Engineer: The target is a Peptidase C51 domain-containing protein from Candidatus Gottesmanbacteria, possibly just one domain of it: MKVENVDCVDSININPNRKPMVVTLIKLSTLYACPGFLQCVGFVQAGTALVNGSPLSIDQHAINYATKIPDGYAFIENFSGVNIKVDDLPIWDYDTYGHIAYVLNAYSNHVFQVAEANAPKDGYVGISFKTTDSPNFIGFLRRQ

The starting minibinder is: NLEELSEEEEEKRGVGNLMQLTVFFYRRAKERGKMSKEKEEEFKEIFREVYEMGKKYYPPEELEKYAKYMQ

Analyst: Every structure and binding outcome here is a computational prediction, not a measurement.

Engineer: The first mutant has Phe24→Trp and Lys39→Met. Binder Phe24 rests against target Val86, Tyr102 and Leu104, while Lys39 grazes target Ala49 and Leu50. What affinity change is expected?

Analyst: A predicted increase, making this the working design. Trp24 keeps the same partners, and Met39 brushes target Leu50. The larger ring may cover that hydrophobic patch better, though either replacement could be responsible.

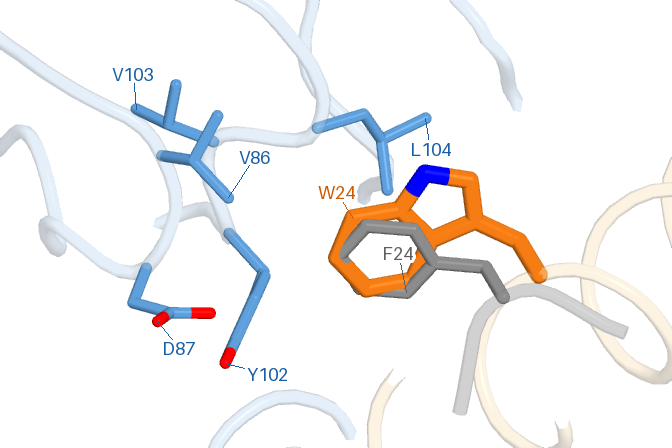
Phe24→Trp beside target Val86, Tyr102 and Leu104, with the old side chain gray, the new one orange and target residues blue. These views use one predicted model apiece and draw its polar contacts as dashes; the text goes by what most predictions agree on, which may be fewer bonds.

Engineer: Take Trp24→Leu, on that same patch, with Glu42→Gln, where the binder has no steady contact. Is this a downgrade from the working design?

Analyst: Yes, a large predicted downgrade, with no reliable binding arrangement. Since Glu42 holds nothing, losing the broad aromatic ring is the likelier cause.

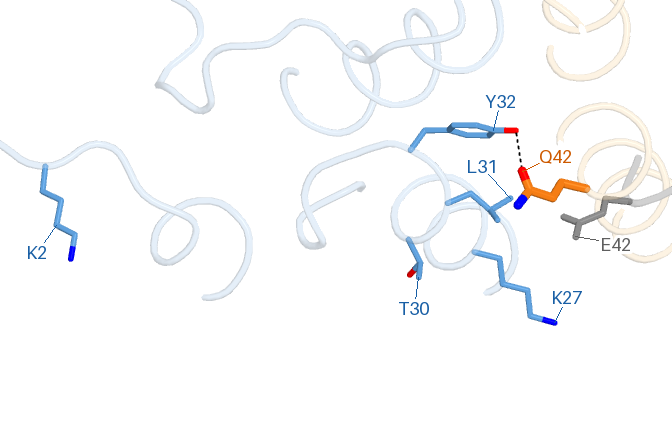
Glu42→Gln with target Lys27, Thr30, Leu31 and Tyr32.

Engineer: Binder Glu3 makes no lasting contact, and Gln20 lies against target Ile127. Do Glu3→Ala and Gln20→Leu strengthen, weaken or preserve binding?

Analyst: They preserve it, by this estimate, and the working design stays. Ala3 remains free and Leu20 still meets target Ile127, which seems to accept either a polar or a greasy neighbor there.

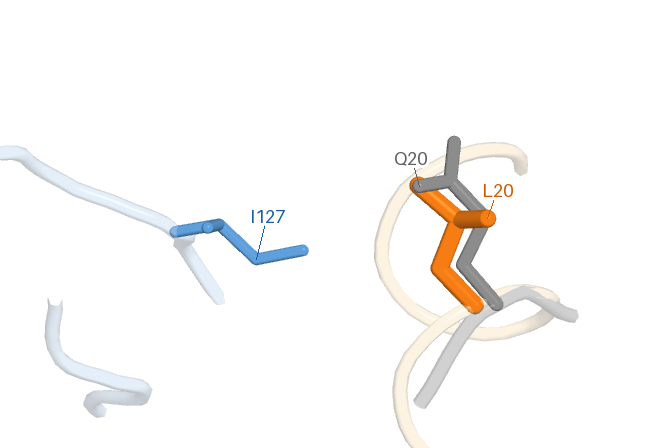
Gln20→Leu beside target Ile127.

Engineer: Is the interaction likely to be reinforced by Leu18→Met and Glu42→Leu? Neither binder residue has a steady partner in the working design.

Analyst: No, likely undermined. The binder shifts, with Met18 meeting target Met21 and Leu42 meeting target Leu28. These new hydrophobic contacts may come at the cost of a better overall fit.

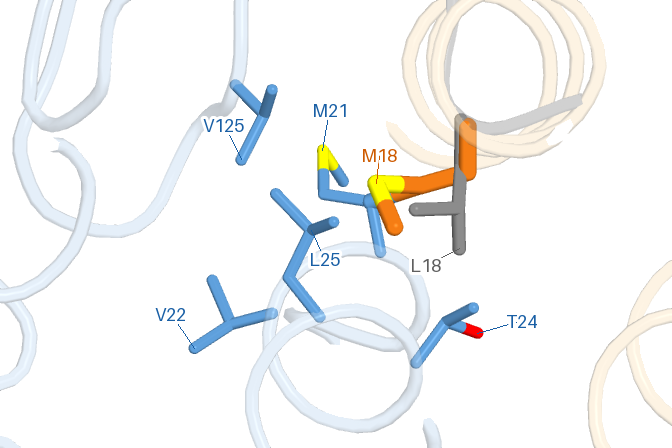
Leu18→Met with target Met21, Val22 and Leu25.

Engineer: Binder Asn17 hydrogen-bonds to the backbone of target Val125 and touches Ile127, while binder Met70 has no regular partner. How should affinity respond to Asn17→Pro and Met70→Leu?

Analyst: With a predicted decrease. Pro17 only skims target Val125, Leu70 stays free, and the binder moves, losing its Glu10 salt bridge to target Lys121. Proline cannot donate a hydrogen bond and strains helices, so it is the likelier culprit.

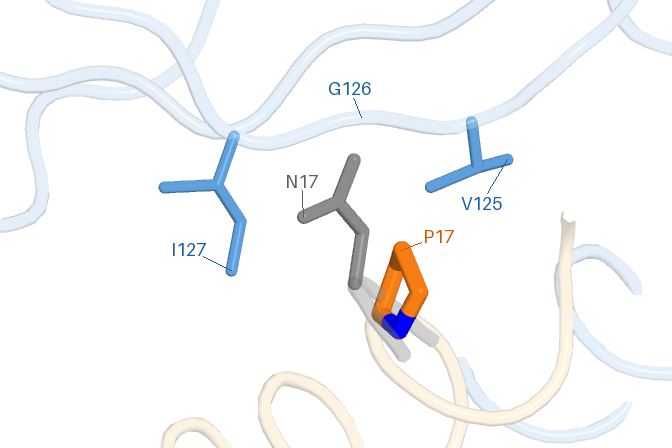
Asn17→Pro beside target Val125, Gly126 and Ile127.

Engineer: Would Gly14→Lys with Asn17→Phe count as a downgrade? Binder Gly14 has no stable contact, and Asn17 holds that backbone hydrogen bond.

Analyst: Yes, a downgrade in the prediction. Lys14 grazes target Gly123, and Phe17 lies on target Gly126 and Ile127. Ring packing may not repay the lost hydrogen bond, though the lysine could contribute too.

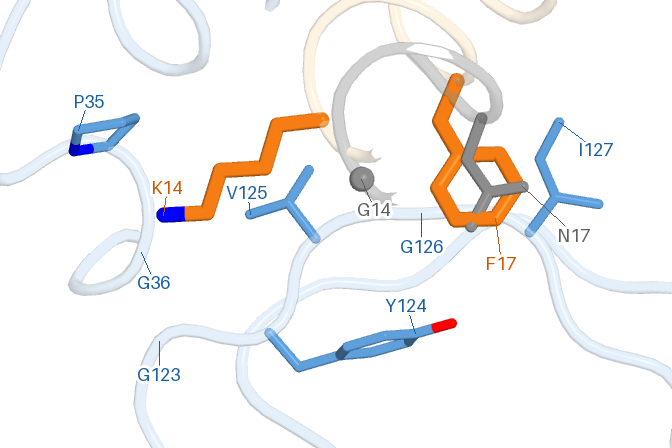
Asn17→Phe and Gly14→Lys along target Gly123 to Ile127.

Engineer: Binder Glu10 touches target Tyr124 and forms a salt bridge with Lys121, while binder Leu18 is unengaged. What is your best estimate for Glu10→Asp with Leu18→Lys?

Analyst: Binding is preserved, by this estimate, so neither is kept. The shorter Asp10 retains the bridge but leaves target Tyr124. Lys18 touches target Ile26 and hydrogen-bonds to its backbone, so gains and losses may cancel.

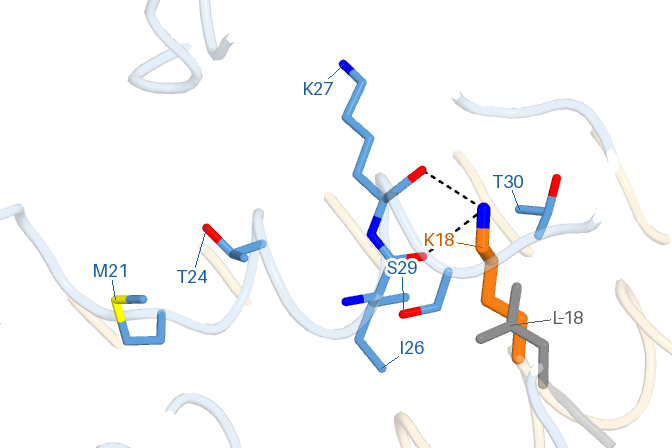
Lys18 replacing leucine near target Ile26, Ser29 and Thr30.

Engineer: Are Phe43→Met and Val50→Phe likely to reinforce the interaction? Binder Phe43 leans on target Leu50, and binder Val50 has no consistent partner.

Analyst: No, they likely leave it as is. The binder shifts, Met43 keeps the contact with target Leu50, and Phe50 reaches target Met21. Binder position 43 apparently does not need a ring.

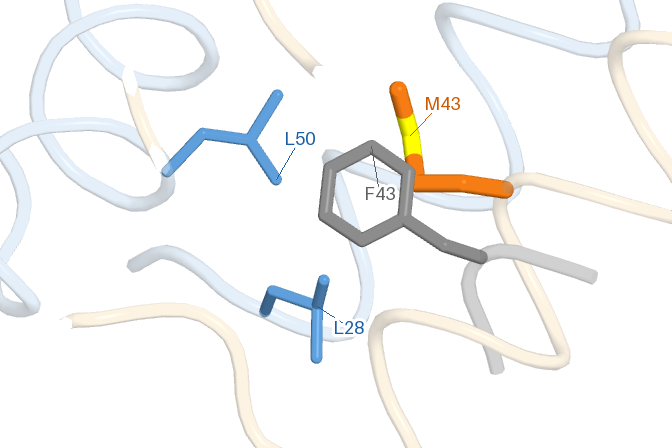
Phe43→Met with target Leu28 and Leu50.

Engineer: Binder Asn1 brushes target Pro120, and binder Phe25 nestles among target Gly47, Leu50, Val51 and Tyr102. What affinity change is expected from Asn1→Phe with Phe25→Asp?

Analyst: A large predicted decrease, with no dependable placement on the target. Aspartate probably does the damage, removing a ring and putting a charge into a hydrophobic site.

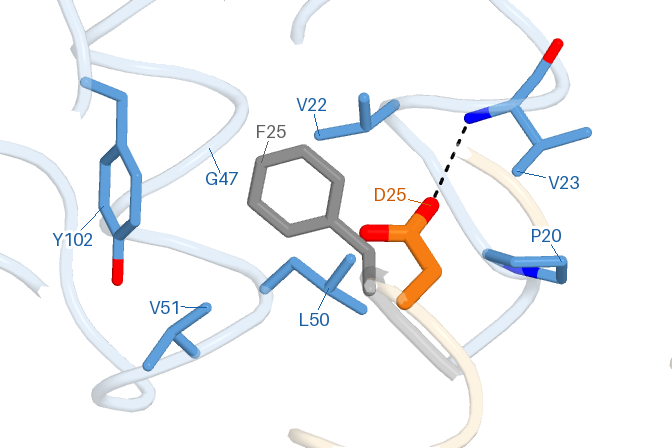
Phe25→Asp with target Gly47, Leu50, Val51 and Tyr102.

Engineer: Is Glu7→Ile with Glu10→Leu a downgrade? Binder Glu7 holds nothing steadily, while Glu10 engages target Lys121 and Tyr124.

Analyst: No, essentially a lateral move as modelled. Ile7 skims target Leu31, and Leu10 only brushes target Lys121 and Tyr124. The salt bridge seems dispensable, perhaps because water competes for exposed charges.

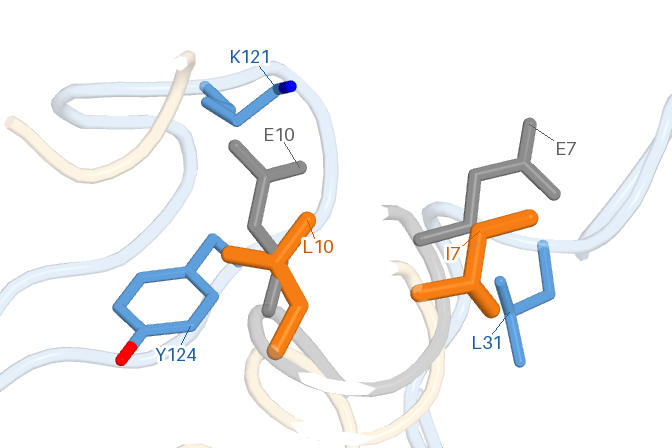
Glu10→Leu and Glu7→Ile with target Leu31, Lys121 and Tyr124.

Engineer: Binder Trp24 covers target Val86, Tyr102 and Leu104, and Glu42 has no firm contact. Do Trp24→Asp and Glu42→Asp strengthen, weaken or preserve binding?

Analyst: They weaken it greatly, by this estimate, and no credible complex emerges. A short acid would cover little of the patch and could be repelled by nearby target Asp87.

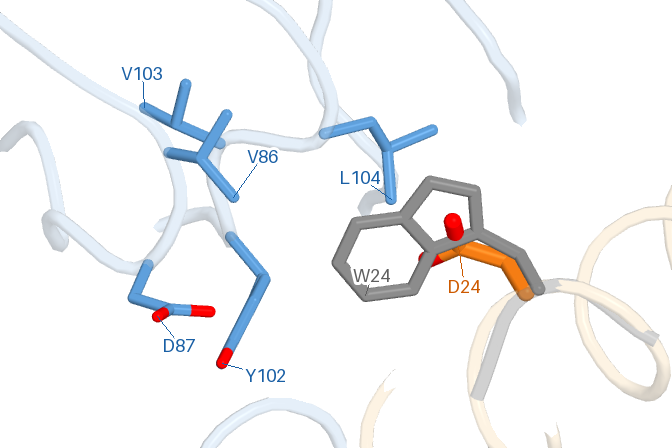
Trp24→Asp, overlaid on the earlier design's pose, with target Val86, Asp87, Tyr102 and Leu104.

Engineer: Is reinforcement likely from Glu10→Asp with Met39→Phe? Binder Glu10 meets target Lys121 and Tyr124, and Met39 grazes target Leu50.

Analyst: No, binding is likely unchanged, and the working design stands. Asp10 keeps both partners this time, and Phe39 sits more firmly on target Leu50. The contacts don't explain why that brings no gain.

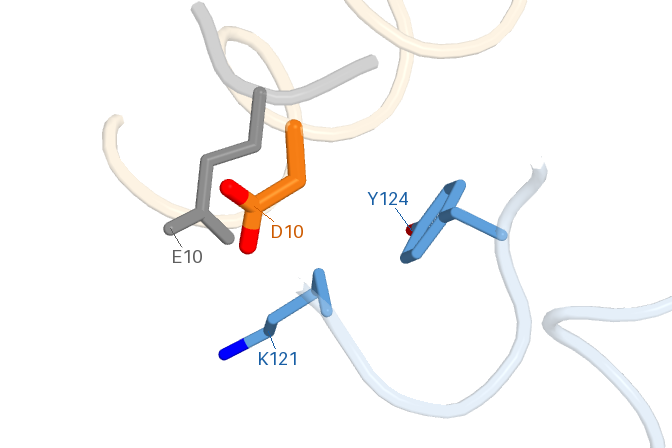
Glu10→Asp beside target Lys121 and Tyr124.

Engineer: Binder Asn17 bonds to the backbone of target Val125, and Leu21 sits against target Leu104, Ala115 and Ile127. What should Asn17→His with Leu21→Glu do to affinity?

Analyst: Lower it sharply, in the prediction. The binder shifts, His17 hydrogen-bonds to the backbone of target Ile127, and Glu21 lies against target Phe43, Ala115 and Ile127. Burying an acid among those nonpolar groups is probably the main cost.

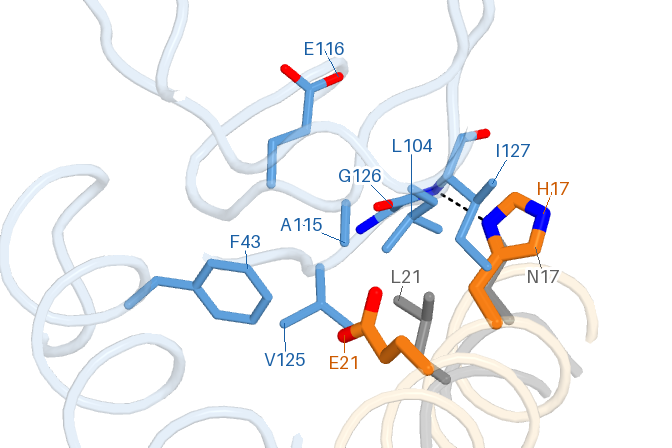
Leu21→Glu and Asn17→His with target Phe43, Leu104, Ala115 and Ile127.

Engineer: Should Gly14→Ile with Val50→Leu be considered a downgrade? Neither binder residue has a steady contact.

Analyst: No, a predicted upgrade, and it becomes the working design. Ile14 fits against target Thr30 and Tyr124, binder Asn17 gains a hydrogen bond to that tyrosine, and binder Leu50 stays off the target. Isoleucine plausibly fills an empty space and steadies the helix, although its effect isn't isolated.

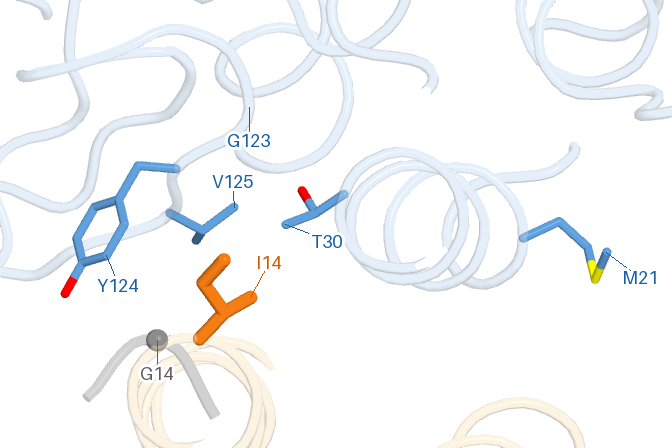
Gly14→Ile with target Thr30, Gly123, Tyr124 and Val125.

Engineer: Binder Leu21 occupies its nonpolar site, while Arg28 touches target Val51 and forms a salt bridge with Asp87. How do you estimate Leu21→His with Arg28→Tyr affects binding?

Analyst: It weakens greatly, by this estimate, leaving no trustworthy pose. A polar ring among target Leu104, Ala115 and Ile127 and a lost salt bridge could each be costly.

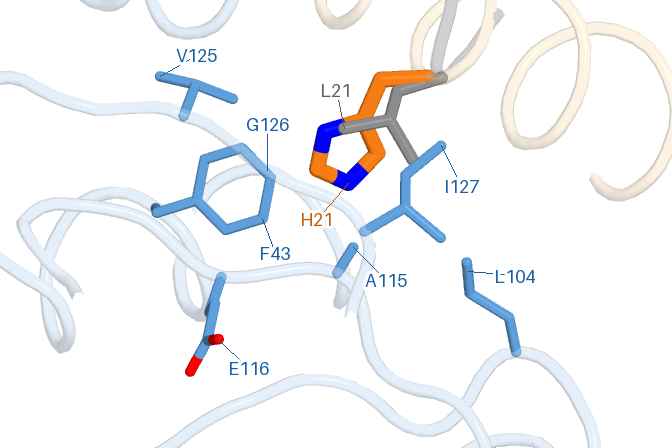
Leu21→His, overlaid on the earlier design's pose, with target Leu104, Ala115 and Ile127.

Engineer: Binder Glu11 is unengaged. Binder Arg32 touches target Val51, hydrogen-bonds to Asn52 and pairs with Asp87, but sits near the like charge of target Arg143. Are Glu11→Asp and Arg32→Tyr likely to reinforce the interaction?

Analyst: No, they likely undermine it. The binder moves, and Asp11 pairs with target Arg18. Tyr32 keeps target Val51 and hydrogen-bonds to Asp87, but loses Asn52. Arginine's charge pairing and extra hydrogen bond may outweigh the nearby repulsion.

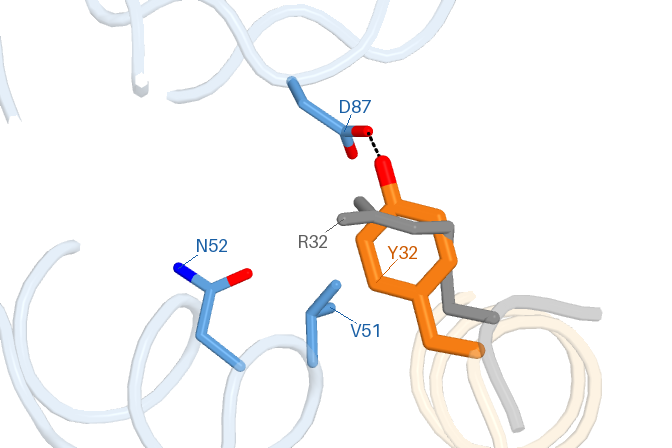
Arg32→Tyr beside target Val51, Asn52 and Asp87.

Engineer: What affinity change is expected from Leu21→Arg with Phe25→Leu? Binder Leu21 contacts target Leu104, Ala115 and Ile127, and Phe25 contacts target Gly47, Leu50, Val51 and Tyr102.

Analyst: A steep predicted decrease, with no convincing bound arrangement. Arginine brings a bulky charge to one hydrophobic site, and leucine may underfill the other. Their shares can't be separated.

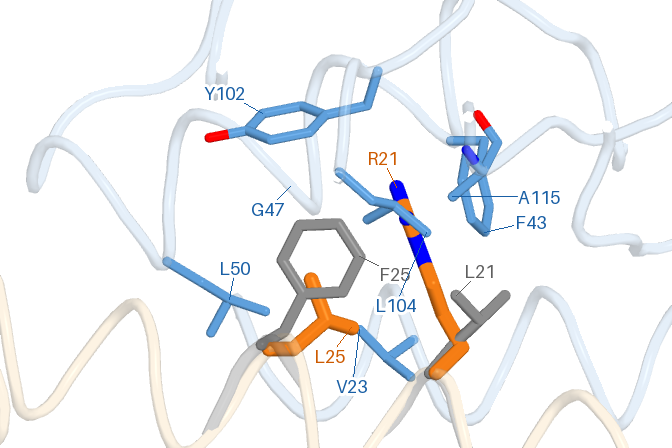
Leu21→Arg and Phe25→Leu, overlaid on the earlier design's pose, with target Gly47, Leu50, Tyr102, Leu104 and Ala115.

Engineer: Binder Glu42 now rests on target Pro20, and binder Phe43 on target Leu50. Is Glu42→Asp with Phe43→Asn a downgrade?

Analyst: No, the prediction is essentially level, and neither is adopted. Asp42 brushes target Arg18, and Asn43 skims target Leu50, suggesting these second-helix contacts matter little. Tolerance of Asp42 here also points to Trp24→Asp as the trouble in their earlier pairing.

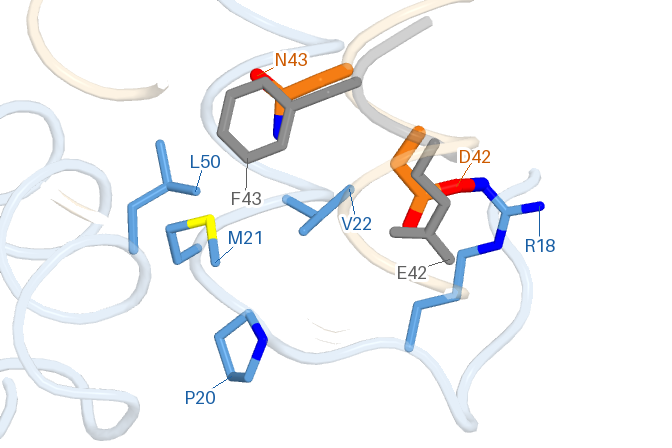
Glu42→Asp and Phe43→Asn with target Arg18, Pro20 and Leu50.

Engineer: Binder Trp24 lies on target Val86, Tyr102 and Leu104, and Met39 now touches target Lys19. Do Trp24→Lys and Met39→Lys strengthen, weaken or preserve binding?

Analyst: They weaken it severely, by this estimate, and the binder finds no reliable position. The starting design already had Lys39, so losing the aromatic ring is the stronger suspect.

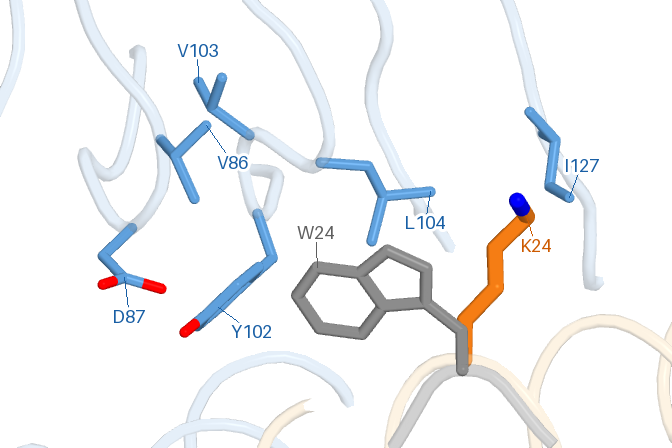
Trp24→Lys with target Val86, Asp87, Tyr102 and Leu104.

Engineer: Which design comes out best overall?

Analyst: The one carrying Gly14→Ile, Phe24→Trp, Lys39→Met and Val50→Leu. It has a confidently modelled interface and is predicted to bind far better than the start: NLEELSEEEEEKRIVGNLMQLTVWFYRRAKERGKMSKEMEEEFKEIFRELYEMGKKYYPPEELEKYAKYMQ

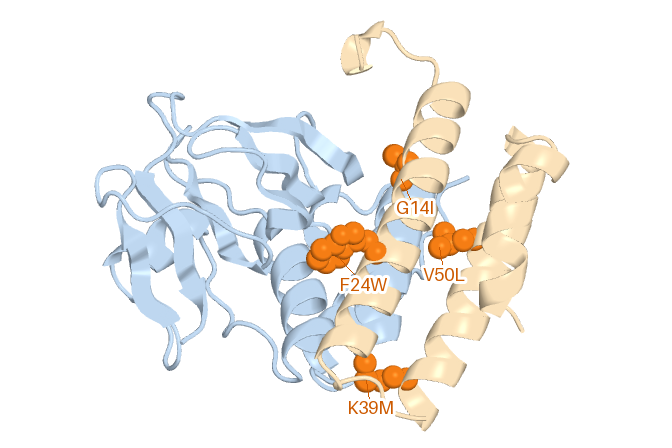
The final complex, with the target pale blue, the binder pale orange and side chains that differ from the start as orange spheres.

Engineer: What does this target want from a binder?

Analyst: The predictions favor a hydrophobic face on the binder's first helix. That means leucine at 21 against target Leu104, Ala115 and Ile127, a large aromatic at 24 over target Val86, Tyr102 and Leu104, and phenylalanine at 25 beside target Gly47, Leu50 and Val51.

Around that core, they favor binder Ile14 against target Thr30 and Tyr124, Asn17 hydrogen-bonding to target Tyr124 and the Val125 backbone, and arginines at 28 and 32 pairing with target Asp87. Binder positions 10, 20 and 43 appear more forgiving.

Because replacements come in pairs, each assignment is an inference. Still, the predictions argue against charged or polar side chains at binder positions 21, 24 and 25, against trading either aromatic ring for leucine, and against proline or bulky rings at 17.